Student: Which surface of the target does the binder cover? The target is a DUF3828 domain-containing protein from Massilia.

Target sequence: MSSIAAKRLTLIASIALSIAWSGTALAAKADNEAAVVAKLYKDFAWQAVASQADLFGDDLAHQGKAALEKYFAPALADLLVKDAVCQTRYQGICNLDFDLLFDSQDPRVTDLDVTTTSPGRVAVVYKDPIDEKKTQIDFVVARVSGSWKITDVVYRRPDKVSLRQVLSRKIP

Starting binder, a 67-residue miniprotein: SLVEEVAKLLDLSEDDVRVLPERIDPDDEDGVRILRAILEKLPNGEKRVSIIYEDKDGRLKIKTFIR

Tutor: The site combines a helical patch, including the target's K42, W46, V49, L55 and F56, with a strand from T110 to D113 and loops carrying R108, V109, P129 and I130. Every structure and binding effect here is computed, with nothing measured.

Student: What do L20I and P21E do in the binder's first strand?

Tutor: Predicted binding is essentially unchanged. The starting design has no reliable placement on the target, and neither new residue makes a lasting contact. The start remains our baseline, the best design so far.

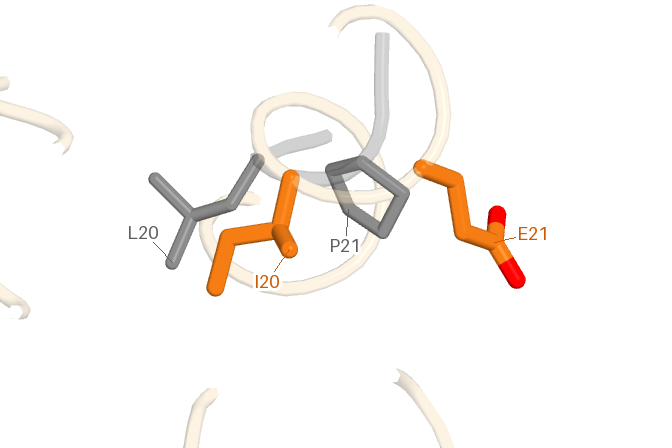
L20I and P21E, with old side chains gray and new ones orange; target residues, blue in these close-ups, are too distant to appear. Dashes in these pictures mark polar contacts in a single prediction; a bond that most other predictions lack is treated as absent in the text.

Student: And V17L with I24Y?

Tutor: The modelled interaction gets stronger. The binder now settles into place, with L17 in its first strand against the target's L55, while Y24, in a loop, makes no consistent contact. Leucine's longer reach may help it meet that hydrophobic patch, though neither substitution is tested alone. Both enter the baseline.

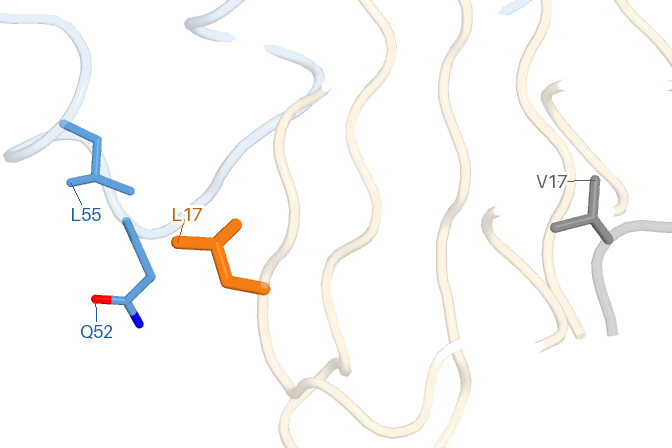
V17L beside the target's Q52 and L55.

Student: What about I52K, in the third strand?

Tutor: It is predicted to weaken binding greatly. I52 only grazes the target's W46 and V49, yet with lysine the binder has no dependable placement. A charge is probably costly beside those nonpolar side chains.

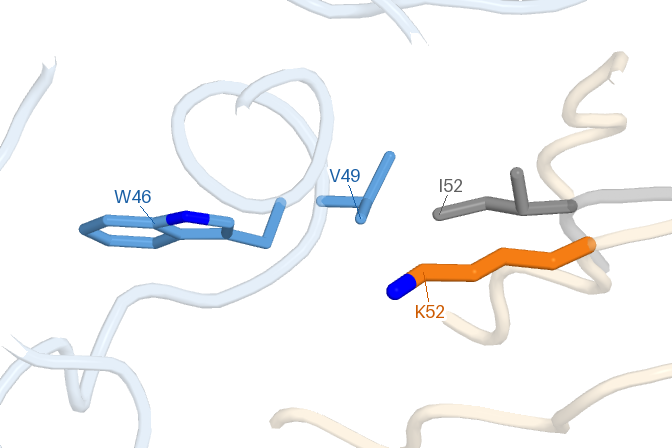
I52K with the target's W46 and V49.

Student: How do R48L and K61W fare?

Tutor: The calculation disfavors them. R48, in the third strand, rests against the target's V49, and K61, in the fourth, forms a salt bridge with the target's D113. The mutant's position becomes uncertain. Tryptophan cannot replace that charge pair, which may be part of the cost.

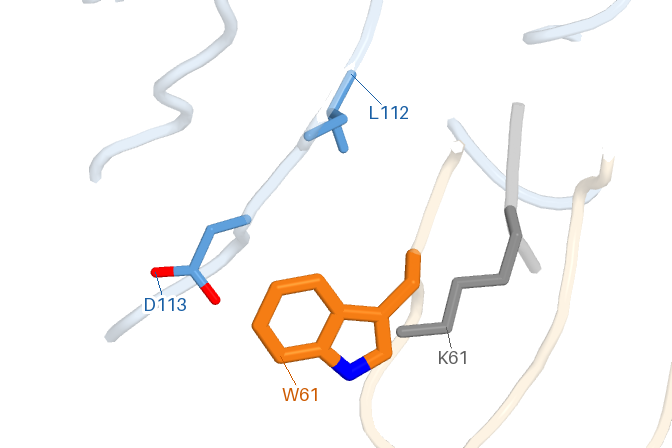
K61W near the target's L112 and D113.

Student: Suppose we combine S50N and I62R?

Tutor: The modelled interaction gets much weaker, with no clear binding arrangement left. In the baseline, S50 in the third strand lies against the target's V49. I62 in the fourth contacts the target's L112 and shares a backbone hydrogen bond with its D111. Both substitutions bring larger polar groups to a greasy surface, so either could be responsible.

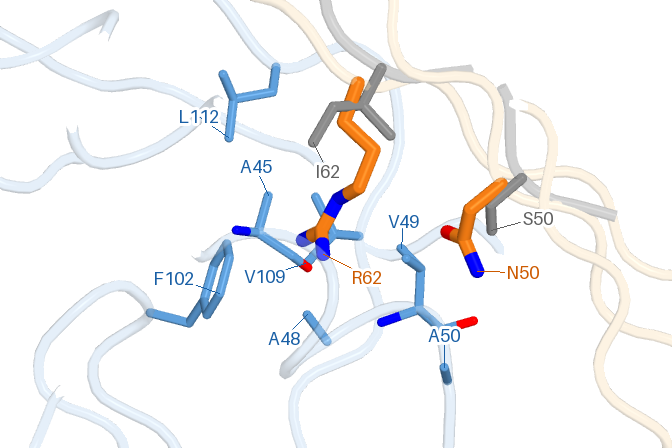
I62R and S50N among target residues including V49, V109 and L112.

Student: What happens with R36P, I38V, I52L and T64V?

Tutor: This mutant is strongly disfavored by the calculation and finds no settled position. R36 and I38, in the second strand, both contact the target's F56, and I52 brushes its W46 and V49. T64, in the fourth strand, hydrogen bonds to the target's V109 and T110. Proline can disrupt a strand, valine shortens I38, and T64 loses its hydroxyl, but these effects cannot be separated.

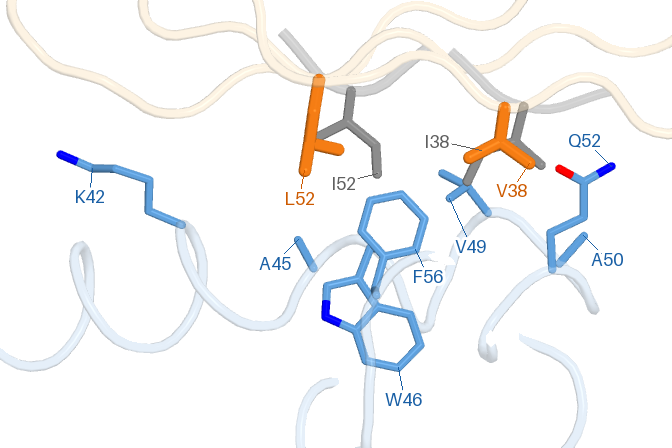
I38V and I52L near target residues including W46, V49 and F56.

Student: And V19N, E40L, K61Y and T64Q?

Tutor: Together they are predicted to weaken binding, and the placement becomes unreliable. V19, in the first strand, lies against the target's F56, and E40, in the second, hydrogen bonds to its S51. Asparagine is a poorer hydrophobic partner, and leucine cannot form side-chain hydrogen bonds. K61's salt bridge and T64's hydroxyl are also removed, leaving several possible causes.

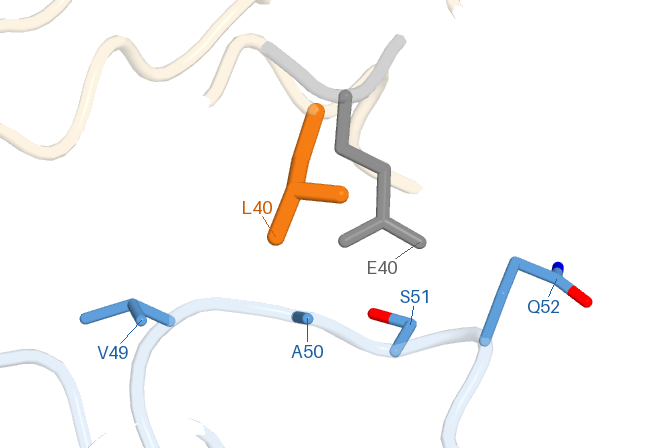
E40L beside the target's V49, A50, S51 and Q52.

Student: What does I38K do alone?

Tutor: Modelled binding weakens sharply. I38 nestles against the target's A50 and F56, whereas the lysine mutant has no convincing fit. Burying a charge against these nonpolar residues is the likely penalty.

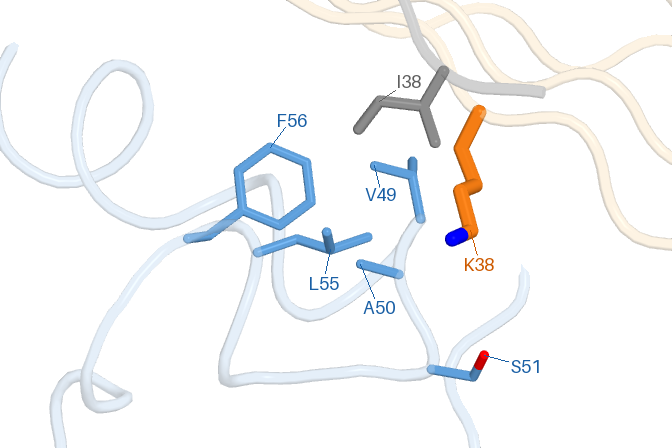
I38K with target residues including A50, L55 and F56.

Student: How about R23V and E40T?

Tutor: The calculation favors this pair, which joins the baseline. The binder shifts, and position 40 trades its hydrogen bonds with the target's S51 for one to the backbone of the target's V49. Threonine's short polar side chain may suit a closer approach. Position 23, in the first strand, has no lasting contact either way, but could contribute indirectly.

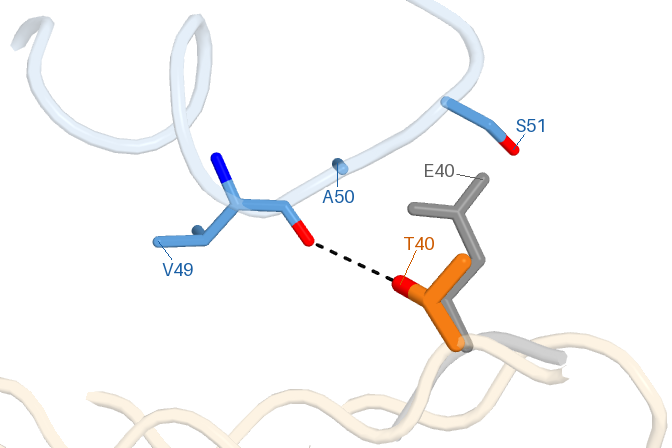
E40T near the target's V49, A50 and S51.

Student: What comes of E22D with P26I?

Tutor: They are predicted to weaken binding substantially. Position 22 has no regular target contact before or after, and replacing the loop's P26 loses only a glancing touch with the target's R8. The contacts don't explain so large a drop.

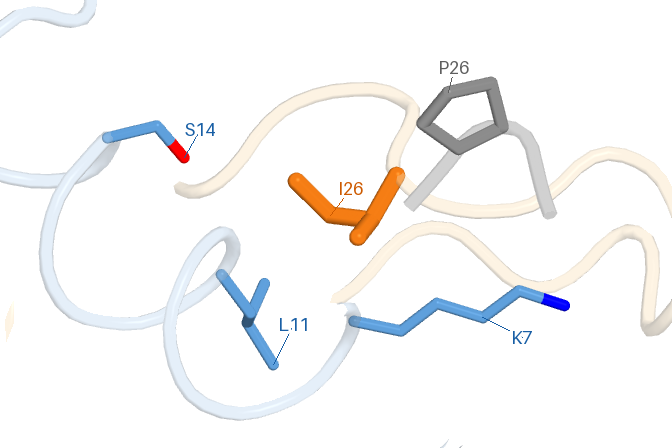
P26I with the target's K7, L11 and S14.

Student: And V23A, R48F, S50P and I66H?

Tutor: The modelled interaction gets far weaker, and the binder's location is no longer well defined. V23 has no stable contact to lose. R48 skims the target's A48 and R108, S50 meets its V49, and I66, in the fourth strand, meets its P129. Proline could distort the third strand, and histidine is more polar than isoleucine, but no single cause is established.

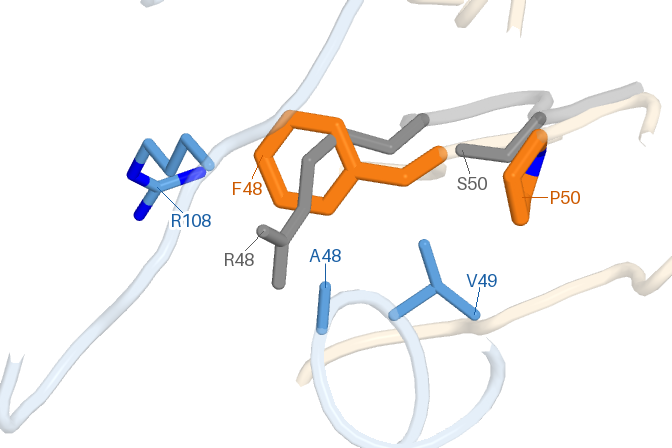
R48F and S50P beside the target's A48, V49 and R108.

Student: What if we make K8E, Y24I, T40E and S50T?

Tutor: That combination is disfavored by the calculation. The binder shifts, and E40 hydrogen bonds to the target's A50 backbone instead of V49's, though both E40 and T50 touch V49. The binder's L60 gains contact with the target's V114, while its T64 leaves the target's P129. I24 just brushes the target's I15, and helix position 8 still has no steady partner. The result fits a preference for T40 over glutamate without proving it.

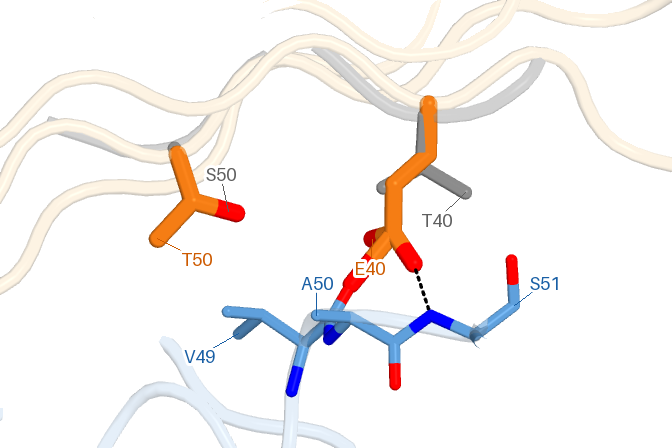
T40E and S50T near the target's V49, A50 and S51.

Student: How does E22N with I66F compare?

Tutor: Predicted binding falls steeply, and no trustworthy placement emerges. E22 has no persistent contact, while I66 sits against the target's P129. A rigid aromatic ring may fit there less well than isoleucine, although E22N could also matter.

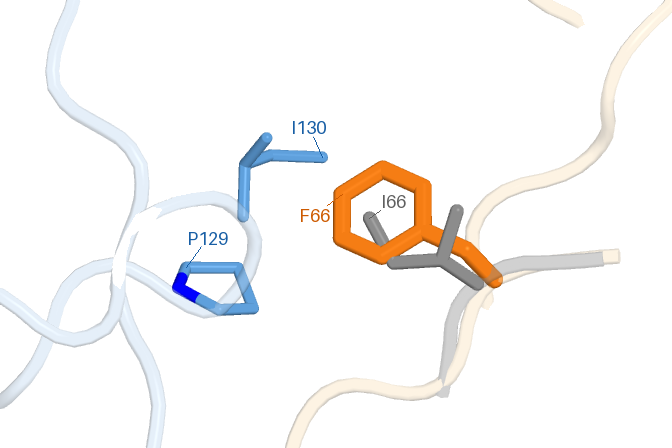
I66F beside the target's P129 and I130.

Student: What about S50L on its own?

Tutor: It is predicted to strengthen binding and is carried forward. Like serine, leucine contacts the target's V49, but it offers more nonpolar surface, which probably fills the space better. As the binder shifts, its I52 reaches the target's K42 and its I66 reaches the target's I130. The gain comes despite T64 losing its packing against the target's T110, and R48 nearing the target's similarly charged R108.

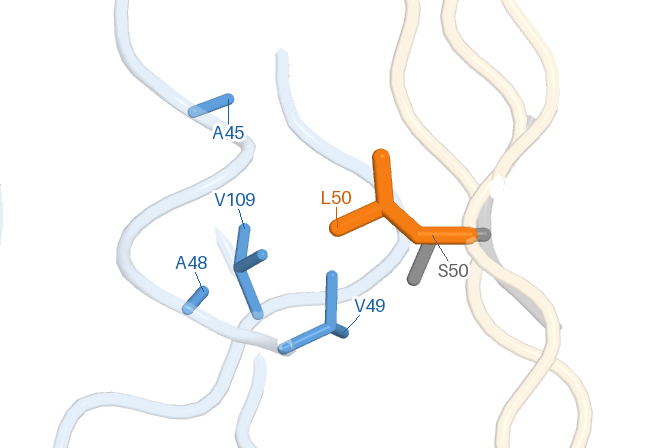
S50L among the target's A45, A48, V49 and V109.

Student: And P21E with L42M?

Tutor: The modelled interaction gets weaker. Position 21 still makes no lasting contact. In the second strand, M42 reaches the target's V49, which L42 does not, and R48 joins it there. But the binder moves, and T64 loses the target's P129. Extra contacts in one place may cost the fit elsewhere.

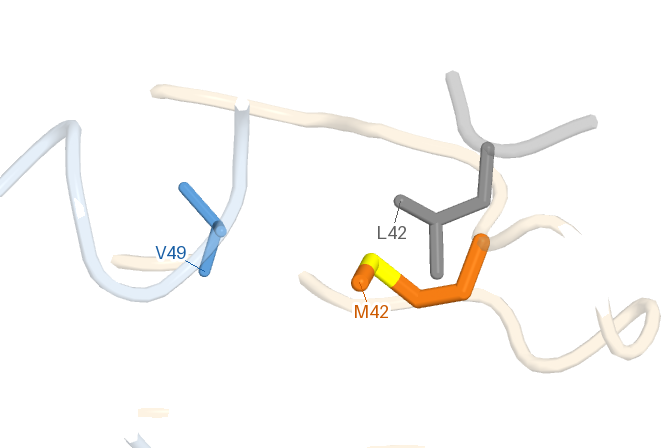
L42M next to the target's V49.

Student: What do D25R and L50I give?

Tutor: They are predicted to weaken binding. Loop position 25 has no consistent partner either way. I50 still meets the target's V49, but the binder shifts and I66 loses the target's I130. Isoleucine branches closer to the backbone than leucine, so shape may matter as well as hydrophobicity, though D25R could share the blame.

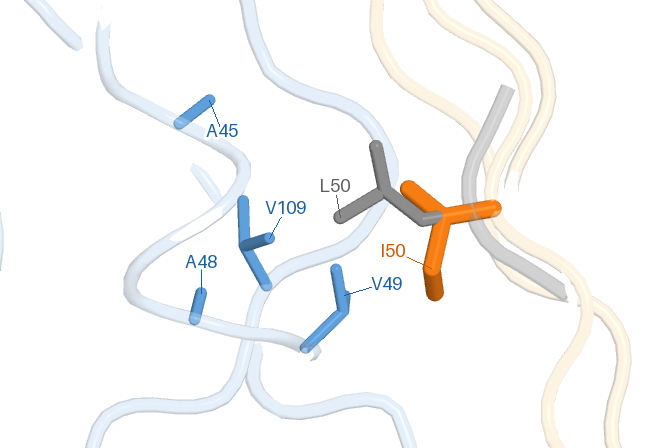
L50I among the target's A45, A48, V49 and V109.

Student: How do S1D and I62W turn out?

Tutor: The calculation heavily disfavors them, leaving the binder without a definite position. S1, at the chain's tip, makes no steady contact. I62 lies against the target's V109 and L112, with backbone hydrogen bonds to its D111 and L112. Tryptophan, like arginine earlier, may be too large to let those strands pair.

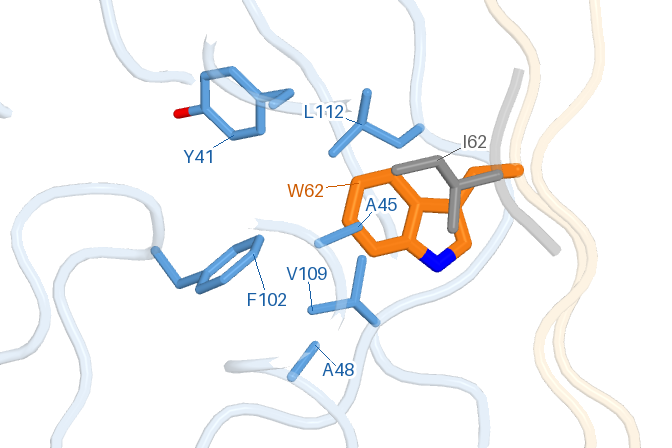
I62W among target residues including Y41, F102, V109 and L112.

Student: And R18V, L20I, P21E and E22G?

Tutor: The modelled interaction gets stronger, and all four are kept. None of these first-strand positions holds a steady target contact before or after, so the contacts offer no explanation. Valine and isoleucine favor strands, so an effect on the binder's own fold is possible.

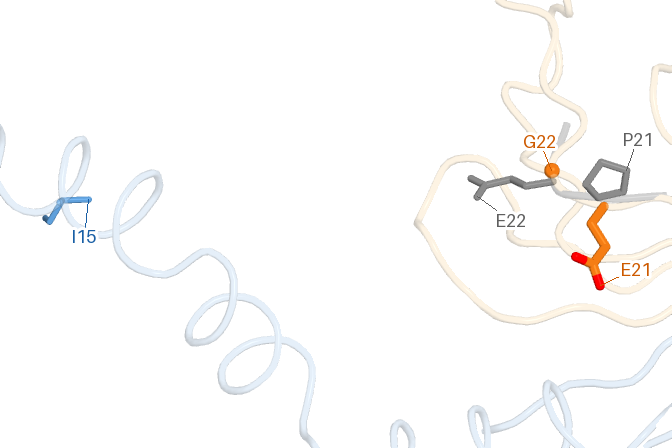
E22G and P21E with the target's I15.

Student: Which design is best overall?

Tutor: That mutant, which carries V17L, R18V, L20I, P21E, E22G, R23V, I24Y, E40T and S50L. It is predicted to bind far more strongly than the start, with a confidently modelled interface.

Its sequence: SLVEEVAKLLDLSEDDLVVIEGVYDPDDEDGVRILRAILTKLPNGEKRVLIIYEDKDGRLKIKTFIR

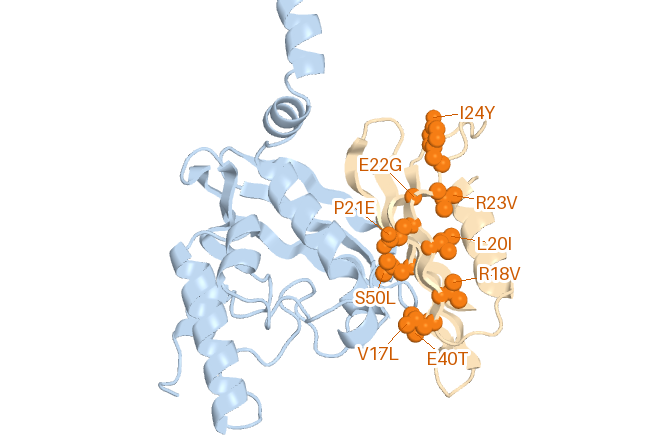
The final complex, with the target pale blue, the binder pale orange and side chains that differ from the start as orange spheres.

Student: So what does this target want from a binder?

Tutor: The predictions favor aliphatic side chains over its helical patch. The binder's L17 and V19 cover the target's L55 and F56, I38 meets W46, V49 and F56, L50 meets V49, and L35, I52 and L60 rest on K42. The short, polar T40 hydrogen bonds to the target's V49 backbone.

They also favor a binder strand paired with the target's. I62 and T64 supply hydrogen bonds along the target's V109 to L112, K61 and K63 form salt bridges with its D113 and D111, and I66 covers its P129 and I130.

The single substitutions give the firmest guidance: prefer leucine to serine at binder position 50, and avoid lysine at 38 and 52. More tentatively, the combined mutants argue against bulky replacements at 62, rings at 66, prolines at 36 and 50, and losing the positive charge at 61.